Our starting design is an antibody Fv, and the modelling finds no settled way for it to sit on its target, a lysine-specific metallo-endopeptidase domain-containing protein from Pseudomonadota. All the structures and binding outcomes here are computed rather than measured.

The target sequence: MRWARQRAIWIAKNIPSADVYFRNITAGSRSLTALLADSNIWVNFHATLNDFGVTPGAAGFATECAIGPSAFRIGRWTVLATLIHELAHCNGAPGGASTAAEDALPHCGLGTLTEFRTGVDDPHSPYTPGLSG

The starting Fv: VH: DVQLQESGPSLVKPSQTLSLTCSVTGDLRRVNALSWIRKFPGNRLEYMGYVVYNGDTFYNPSLKSRISITRDTSKNQYYLDLNSVTTEDTATYYCANLLLEYWGQGTLVTVSA VL: DIVLTQSPATLSVTPGNSVSLSCRASQSVGFQLHWYQQKSHESPRLLIKYISKRDSGIPSRFRGRGRGTRFRLSINSVETEDFGMYFCQQSFGEPRTFGGGTKLEIK

Co-folded model of the target and the binder:
């Protein structure tokens, strides 16, 4: 979890498209930089979650989200991708048929969660060379 | 679900300011930032810049101090001002959302004496 | 600026045949490569976003692929409605840039 948060901070600092996308998800949305700096947003582990992550509650903004064990089993890049996806939901990205949260990933220099769901967590797969771990 | 429409003069004289308006109707939540793009004769497209809902802007360096993109949140309108135009600024001008998913119909602006 | 080079500039095809359009970036754009169609007297229309994801309502005969700096748009069994200009566009770098376009015309 700490590694994923550190990488997300690096992305926000070094990949300008990330903050632009996050700031523009919906009215009132904040940059990825601002979300990562907000101590009131809680990212929890959810031991029984069957998906990579969840942002519970009503549509719109949230202050809590969770990441499940399946993301951790695949690897740290999948945990990072899940973190960014769920932060987009905390920032107002709608669920359901919308791709707004998934589309945050390419703006952060990553592949989509669909790509990670094939069970590949290759540290040499991330898009940007500076994001290697 | 969302509609964008450009308006403004179709003829502008050299050295004047080109001023266009983009009006947004429908689901306004899908347009939180507004881009301007132009298409020159010969089918070359140029991304001009954007304004986000908080007023921050990005401008293509090729346009530098000549361009201004602004918004009026009370009217759901966005504005393009391009100063000191020449005949090389003759183009069809489009507004679109930030991700270029929704485009206006475009308006041809001719710069001629 | 990130330069997108499209080839060929013009592609003549008989309806029913398949074509492939090329887009090369001067540096890597990751997954932030998109394809647009523009027919005469119309606005650009988003076809493919993020290399390979068709936009809503886009027929399955349109397929995108590529990685890094090399991208292709395929149109299987071209229909008469498909003739027009095709542009690639990158959103990785600022300014965002378009390719020079490929004109798809009837043979």
């Amino acid at each position: 979890m700490r590694w994923a948060r550190q990488r997300a901070i690096w992305i926000a600092k070094n990949i300008p498209s990330a903050d632009v996308y996050f700031r523009n998800i919906t009215a009132g949305s904040r940059s990825l930089t601002a979300l990562l700096a907000d101590s009131n947003i809680w990212v929890n582990f959810h031991a029984t979650l069957n998906d990579f992550g969840v942002t519970p509650g009503a549509a719109g903004f949230a202050t809590e989200c969770a990441i499940g064990p399946s993301a951790f089993r695949i690897g740290r890049w999948t945990v990072l991708a899940t973190l960014i996806h769920e932060l987009a939901h905390c920032n107002g990205a709608p669920g359901g048929a919308s791709t707004a949260a998934e589309d945050a990933l390419p703006h952060c220099g990553l592949g989509t969660l669909t790509e990670f769901r094939t069970g590949v967590d290759d540290p040499h797969s991330p898009y940007t060379p500076g994001l290697s771990g | 679900d969302v509609q964008l429409q450009e308006s403004g003069p179709s003829l502008v004289k050299p050295s004047q300011t080109l001023s266009l308006t983009c009006s947004v109707t429908g689901d306004l939540r899908r347009v939180n930032a507004l881009s301007w793009i132009r298409k020159f004769p010969g089918n070359r497209l140029e991304y001009m810049g954007y304004v986000v809902y908080n007023g921050d802007t990005f401008y293509n360096p090729s346009l530098k101090s000549r361009i201004s993109i602004t918004r009026d949140t009370s009217k759901n309108q966005y504005y393009l001002d391009l100063n000191s135009v020449t005949t090389e600024d003759t183009a069809t001008y489009y507004c679109a959302n930030l991700l270029l998913e929704y485009w206006g119909q475009g308006t041809l602006v001719t710069v001629s004496a | 600026d990130i330069v997108l080079t499209q080839s060929p500039a013009t592609l003549s095809v008989t309806p029913g045949n398949s074509v492939s359009l090329s887009c090369r970036a001067s540096q890597s754009v990751g997954f932030q490569l998109h394809w647009y169609q523009q027919k005469s007297h119309e606005s650009p229309r988003l076809l493919i976003k993020y290399i390979s994801k068709r936009d809503s309502g886009i027929p399955s005969r349109f397929r995108g692929r590529g990685r890094g700096t090399r991208f292709r748009l395929s149109i299987n069994s071209v229909e008469t409605e498909d003739f027009g200009m095709y542009f690639c566009q990158q959103s990785f770098g600022e300014p965002r840039t378009f390719g020079g376009g490929t004109k798809l015309e009837i043979k």

H: and L: mark the heavy and light chains, and residues without a prefix belong to the target. Numbering runs sequentially along each chain. Each mutant is compared with the parent, the best design so far.

We begin with H:p.Ala33Ser in CDR-H1, where the alanine has no contacts we can trust. The mutant ranks higher and becomes the parent. A pose emerges, with the serine hydrogen-bonding to Asn24 through both backbone and side chain. Its small hydroxyl probably gives the loop a foothold on that exposed amide.

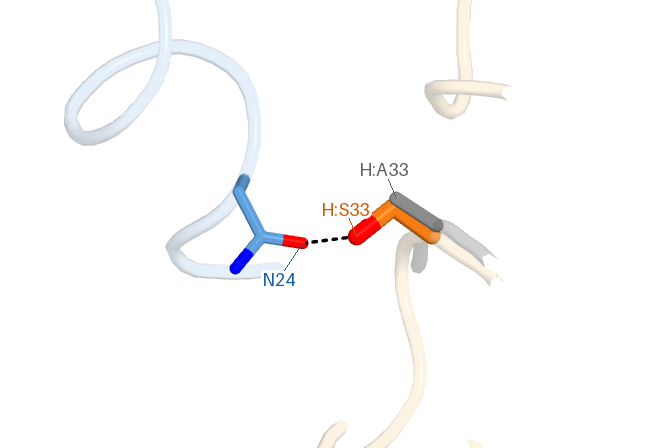
H:p.Ala33Ser beside Asn24, with the old side chain gray, the new one orange and the target blue. These views use one predicted model apiece and draw its polar contacts as dashes; the discussion ignores those that don't recur across predictions.

Next come H:p.Leu98Tyr, L:p.Tyr50His and L:p.Arg96Trp. In CDR-H3, H:Leu98 rests against Val20 and Asn24. In CDR-L2, L:Tyr50 lies across Asp103, Pro106 and His107, hydrogen-bonding to the histidine, while L:Arg96 grazes Val20. The combination ranks far lower, and we keep the parent. No reliable pose survives, perhaps because contacts with two target helices are disturbed at once.

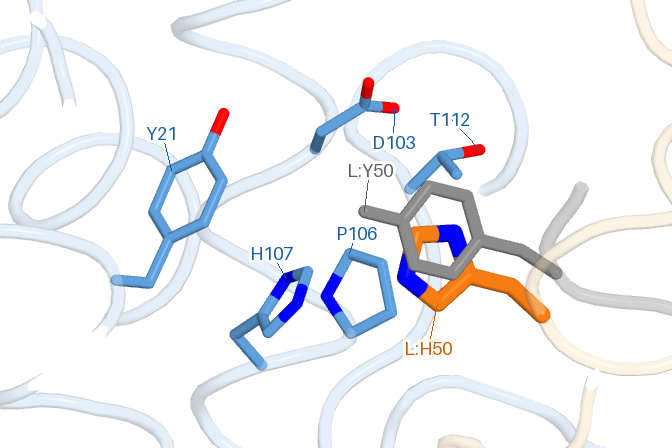
L:p.Tyr50His among Asp103, Pro106 and His107.

Consider H:p.Ser33Thr, H:p.Leu99Arg and L:p.Lys53Asp. The serine bonds to Asn24, the leucine touches Tyr21, and the lysine forms a salt bridge with Glu102 and leans on Thr112. This set is computed to be strongly unfavorable and is dropped. The pose becomes uncertain. Putting an acid opposite Glu102 could be costly, as could a charge in place of leucine, but we cannot separate the effects.

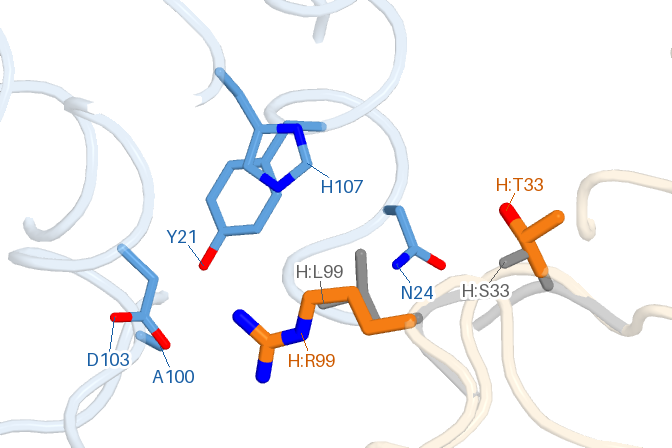
H:p.Leu99Arg and H:p.Ser33Thr, laid onto the parent's pose near Tyr21 and Asn24.

Now take H:p.Leu98Phe, L:p.Gln32Leu and L:p.Phe92Tyr. H:Leu98 meets Val20 and Asn24. In CDR-L1, L:Gln32 hydrogen-bonds to Ser17 and His107 and contacts Pro106, while L:Phe92 in CDR-L3 has no steady partner. The result is computed to be favorable, so all three carry forward.

H:Phe98 and L:Leu32 keep the old packing partners, L:Tyr92 reaches Pro16, and L:Phe31 picks up Gly109. Better nonpolar coverage may outweigh several costs. The glutamine's hydrogen bonds and the H:Ser33 backbone bond go, as do salt bridges from H:Asp56 to Arg23 and L:Lys49 to Asp103. H:Glu101 also comes close to the like-charged Asp103.

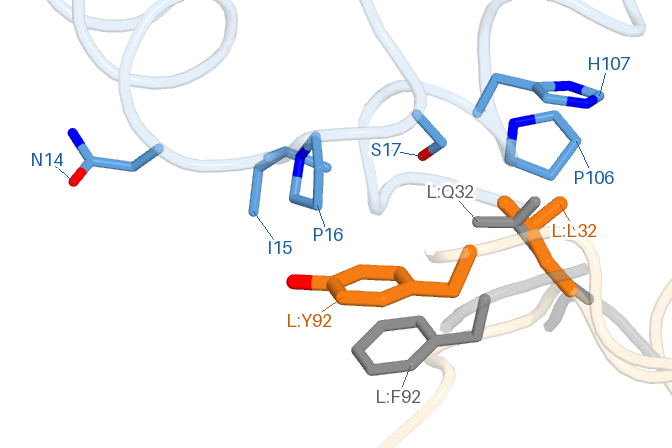
L:p.Gln32Leu and L:p.Phe92Tyr near Pro16, Ser17, Pro106 and His107.

L:p.Tyr50Gln and L:p.Tyr92Gly replace the ring covering Asp103, Pro106 and His107 and the ring against Pro16. The mutant ranks much lower, leaving the parent in place. In a shifted pose, the glutamine bonds to Asp103 and retains Pro106, the glycine just brushes Ser17, and L:Lys49 regains its salt bridge. Those polar gains apparently cannot replace the lost aromatic surface.

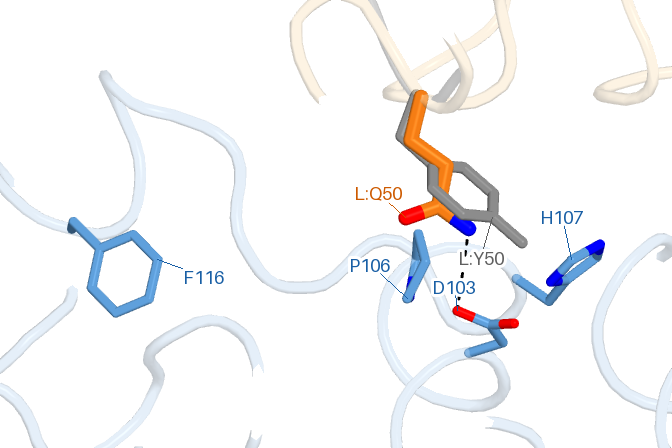
L:p.Tyr50Gln beside Asp103, Pro106 and His107.

We turn to H:p.Tyr50Ile, H:p.Leu99Val and L:p.Ser52Tyr. H:Tyr50 in CDR-H2 skims Val20, Arg23 and Asn24, H:Leu99 rests on Tyr21, and L:Ser52 makes no lasting contact. Together these are computed to be highly unfavorable, and none is kept. There is no dependable pose to inspect, though the shorter valine may fall short of Tyr21.

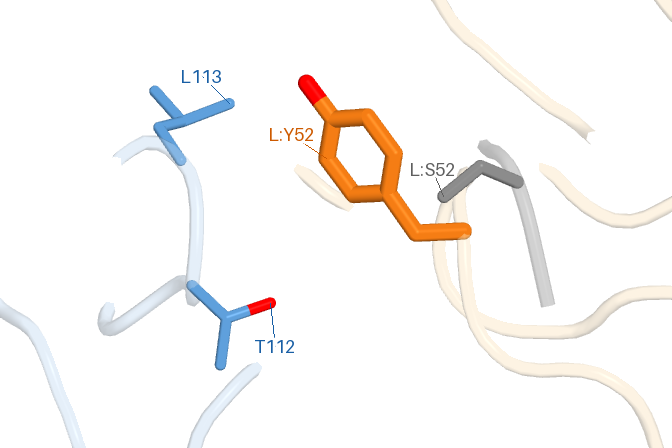
L:p.Ser52Tyr near Thr112 and Leu113.

Another mutant combines H:p.Asn32Leu, H:p.Phe98Arg and L:p.Glu94Ile. The asparagine bonds to the backbone of Asn24 and Ala27 and touches Ile25 and Thr26. The phenylalanine covers Val20 and Asn24, and the glutamate also meets Val20. This one ranks far below the parent and is discarded. Its placement is unresolved, and a charge against nonpolar Val20 is one plausible cause.

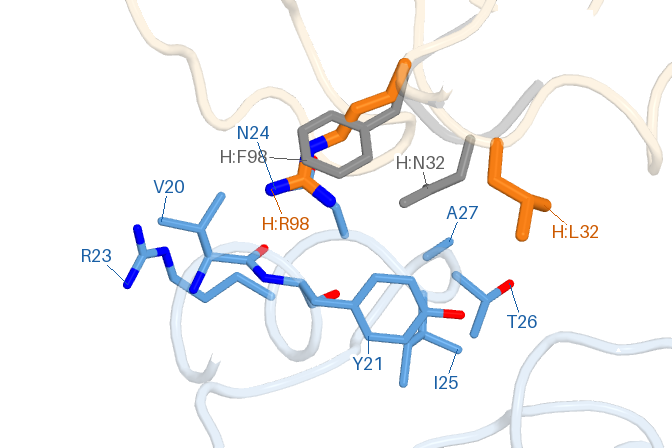
H:p.Asn32Leu and H:p.Phe98Arg, overlaid on the parent's pose near Val20, Asn24 and Thr26.

Now we try H:p.Asn32Tyr, H:p.Tyr53Met and L:p.Ser91Gly. H:Asn32 holds the stretch from Asn24 to Ala27, H:Tyr53 sits on Ala27, and L:Ser91 lightly touches Ser17 and His107. The trio ranks higher, giving us a new parent. The new tyrosine lies on Thr26, methionine keeps Ala27, and glycine still grazes Ser17. With hydrogen bonds lost, the contacts do not explain the gain.

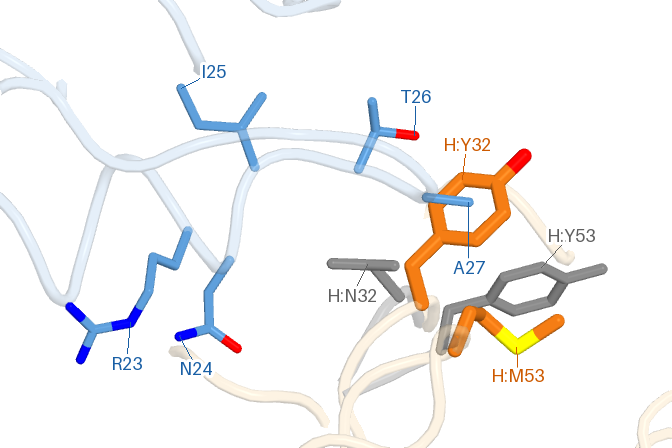
H:p.Asn32Tyr and H:p.Tyr53Met beside Ile25, Thr26 and Ala27.

Then come H:p.Tyr50Leu, L:p.Phe31Leu and L:p.Ser52Asn. The tyrosine brushes Val20, Arg23 and Asn24, the phenylalanine spans Pro106, Gly109, Leu110 and Gly111, and the serine has no steady partner. The change is computed to be unfavorable, so the parent stays. H:Leu50 only grazes Asn24, L:Leu31 keeps just Pro106 and Leu110, and L:Asn52 finds nothing. Although L:Lys53 gains a salt bridge to Glu115, a flat ring probably covers this glycine-rich loop better.

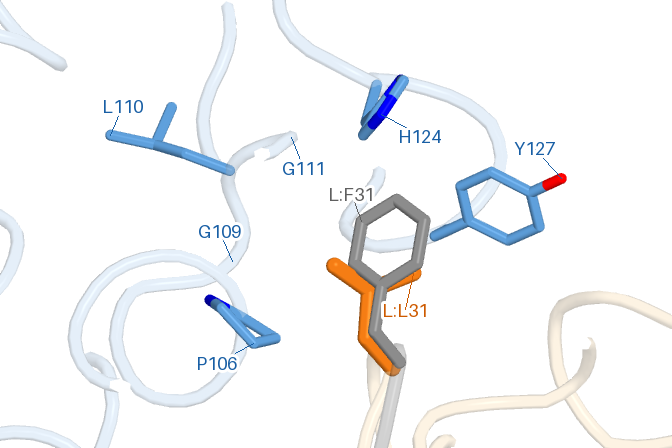
L:p.Phe31Leu against Pro106, Gly109, Leu110 and Gly111.

With H:p.Val52Asn and L:p.Leu32Thr, we replace a valine at the edge of Arg23 and Asn24 and a leucine against Pro106 and His107. The pair is computed to be favorable and enters the parent. The pose shifts, and threonine retains His107. H:Asn52 and H:Tyr50 now hydrogen-bond to Asn24, while H:Asn54 bonds to the backbone of Gly28 and Ser29. An amide can both donate and accept hydrogen bonds, so this network is a likely explanation, though either mutation could help create it.

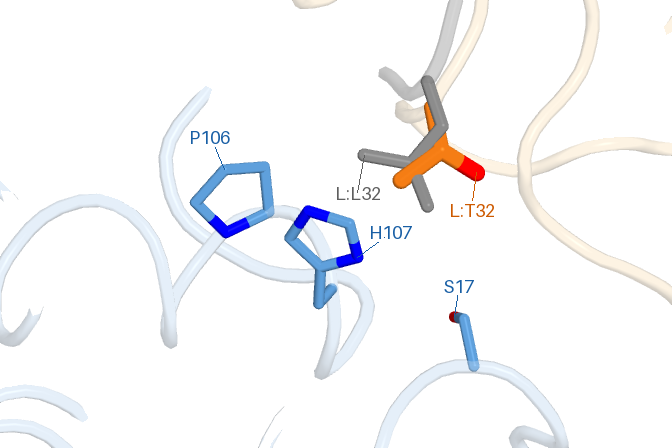
L:p.Leu32Thr near Pro106 and His107.

Next are H:p.Tyr32Arg and L:p.Tyr50Phe. The first tyrosine lies on Ile25 and Thr26, and the second covers Asp103, Pro106 and His107, with a hydrogen bond to the histidine. The mutant ranks about level, and we retain the parent. Arginine bonds to Tyr21 and touches Ile25 and Ala100, while H:Met53 gains Thr26 and H:Leu99 loses Tyr21. Phenylalanine preserves the packing, suggesting that the ring matters more than its hydroxyl, unless arginine masks a loss.

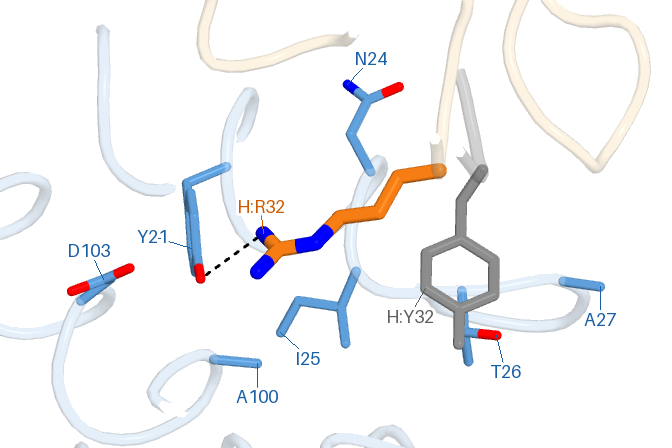
H:p.Tyr32Arg among Tyr21, Ile25, Thr26 and Ala100.

Take H:p.Asn52Ala, H:p.Leu99Ile and L:p.Tyr92Phe. The asparagine bonds to Asn24, and the leucine meets Tyr21. The tyrosine rests on Pro16 and shares a backbone-to-backbone hydrogen bond with Ser17. This combination ranks lower and is set aside. Phenylalanine keeps both interactions, but alanine and isoleucine hardly reach their partners. H:Asn54 loses its bonds to Gly28 and Ser29, although H:Ser33 gains packing on Asn24. The heavy-chain losses seem the likelier cause.

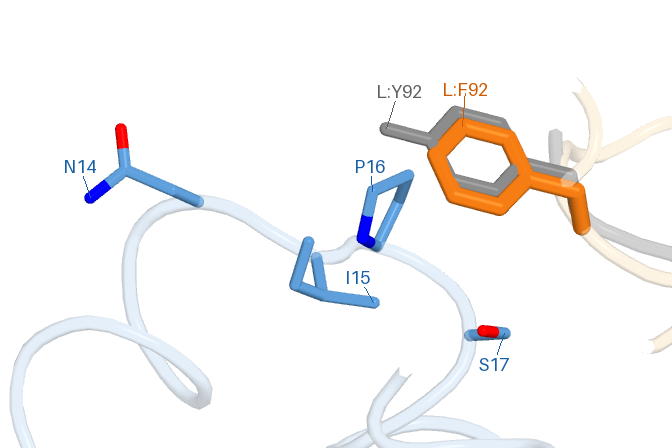
L:p.Tyr92Phe beside Pro16 and Ser17.

L:p.Tyr92Ile alters only the residue holding Pro16 and Ser17. It is computed to be unfavorable, so tyrosine remains. The backbone bond survives, but the pose moves and isoleucine meets Ile15 instead of Pro16. L:Phe31 trades Glu115 for Tyr127, and L:Thr32 gains Pro106. Aromatic rings stack well on proline, which may be what isoleucine cannot supply.

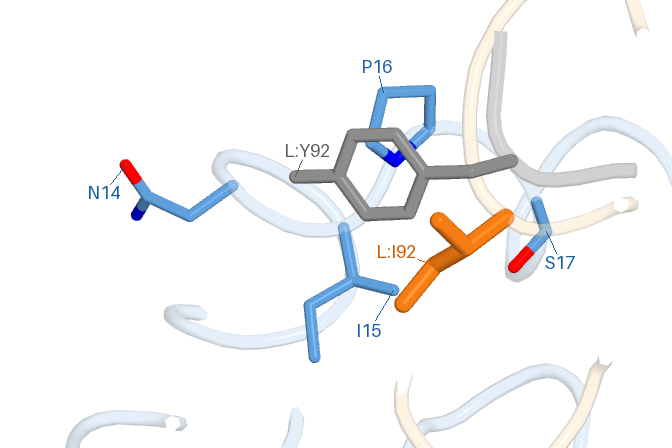
L:p.Tyr92Ile near Ile15, Pro16 and Ser17.

Now consider H:p.Tyr50Lys, L:p.Phe31Val and L:p.Tyr92Arg. H:Tyr50 bonds to and presses against Asn24, L:Phe31 covers Pro106, Gly109, Leu110 and Glu115, and L:Tyr92 holds Pro16 and Ser17. The mutant ranks far lower and goes no further. It has no trustworthy pose, plausibly because aromatic contacts disappear across the interface together.

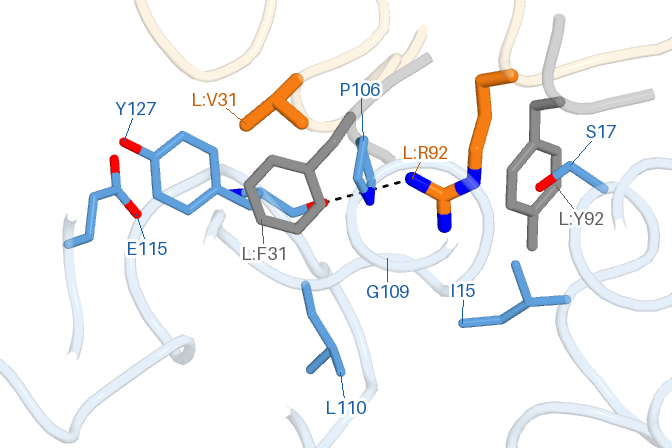
L:p.Phe31Val and L:p.Tyr92Arg near Ile15, Ser17, Pro106 and Leu110.

L:p.Phe31Tyr and L:p.Gly91Leu change that ring over Pro106, Gly109, Leu110 and Glu115, along with the glycine skimming Ser17. The effect is computed to be roughly neutral, and the parent stands. Tyrosine covers much the same patch, exchanging Glu115 for Gly111, and leucine reaches His107. There appears to be room for both, without a net benefit.

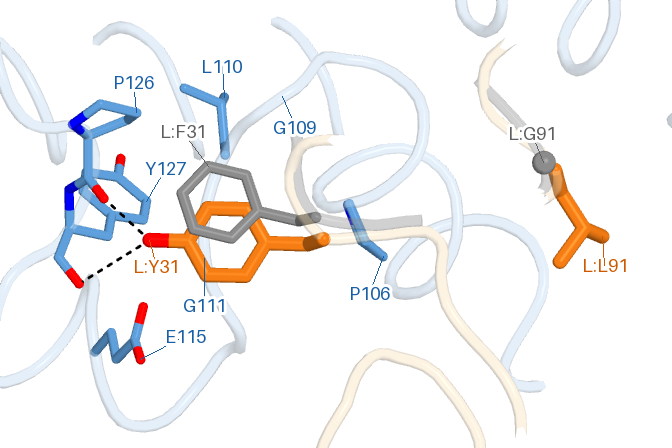
L:p.Phe31Tyr and L:p.Gly91Leu near Pro106, Gly109, Leu110 and Gly111.

We move to H:p.Tyr50Pro, L:p.Thr32Pro and L:p.Tyr92Arg, whose original residues contact Asn24, His107, and Pro16 with Ser17, respectively. Computed to be strongly unfavorable, the set is not adopted. L:Pro32 keeps His107, and arginine keeps the Ser17 backbone bond but moves to Ile15. H:Pro50 scarcely meets Asn24, and although H:Ser33 now packs there, H:Asn52 loses its bond to Asn24 and H:Asn54 its bond to Ser29. A weakened network and an uncovered Pro16 probably both contribute.

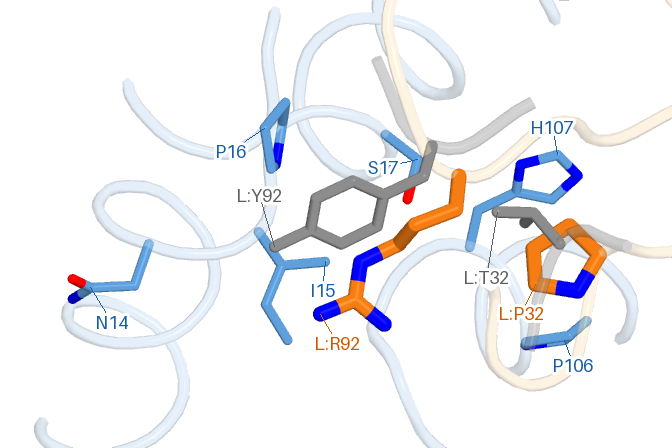
L:p.Tyr92Arg and L:p.Thr32Pro near Ile15, Pro16, Ser17 and His107.

The best design overall is therefore the parent formed by adding H:p.Val52Asn and L:p.Leu32Thr. It ranks far higher than the start and has a confidently predicted interface.

Its sequence: VH: DVQLQESGPSLVKPSQTLSLTCSVTGDLRRVYSLSWIRKFPGNRLEYMGYVNMNGDTFYNPSLKSRISITRDTSKNQYYLDLNSVTTEDTATYYCANFLLEYWGQGTLVTVSA VL: DIVLTQSPATLSVTPGNSVSLSCRASQSVGFTLHWYQQKSHESPRLLIKYISKRDSGIPSRFRGRGRGTRFRLSINSVETEDFGMYFCQQGYGEPRTFGGGTKLEIK

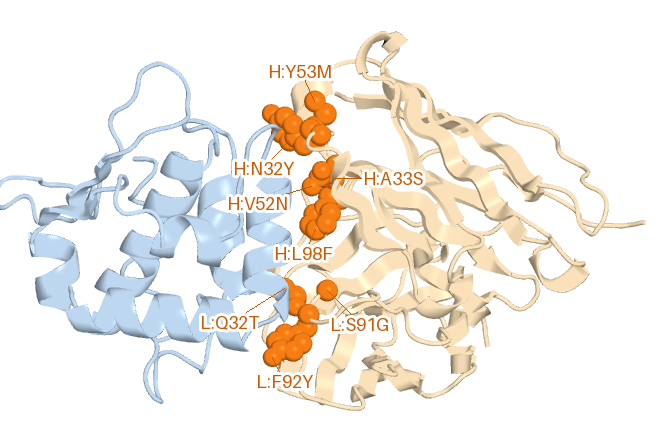
The final complex, with the target pale blue, the binder pale orange and side chains that differ from the start as orange spheres.

So what does this target want? The predictions favor neutral hydrogen-bonding partners around Asn24, supplied by H:Ser33, H:Tyr50 and H:Asn52, with H:Asn54 reaching the neighboring loop backbone. Beside them, they favor nonpolar side chains on the Val20 and Tyr21 helix face, from H:Phe98 and H:Leu99. On the light chain, they favor phenylalanine or tyrosine at L:31 and L:50 around Pro106, and a ring at L:92 against Pro16, where tyrosine is best supported. H:32 and L:91 appear more permissive.

The predictions argue against replacing those light-chain rings with aliphatic or nonaromatic polar residues, stripping Asn24 of its partners, or putting arginine at H:98 or H:99. Most of that evidence comes from combined mutations, and only H:p.Ala33Ser and L:p.Tyr92Ile are judged alone.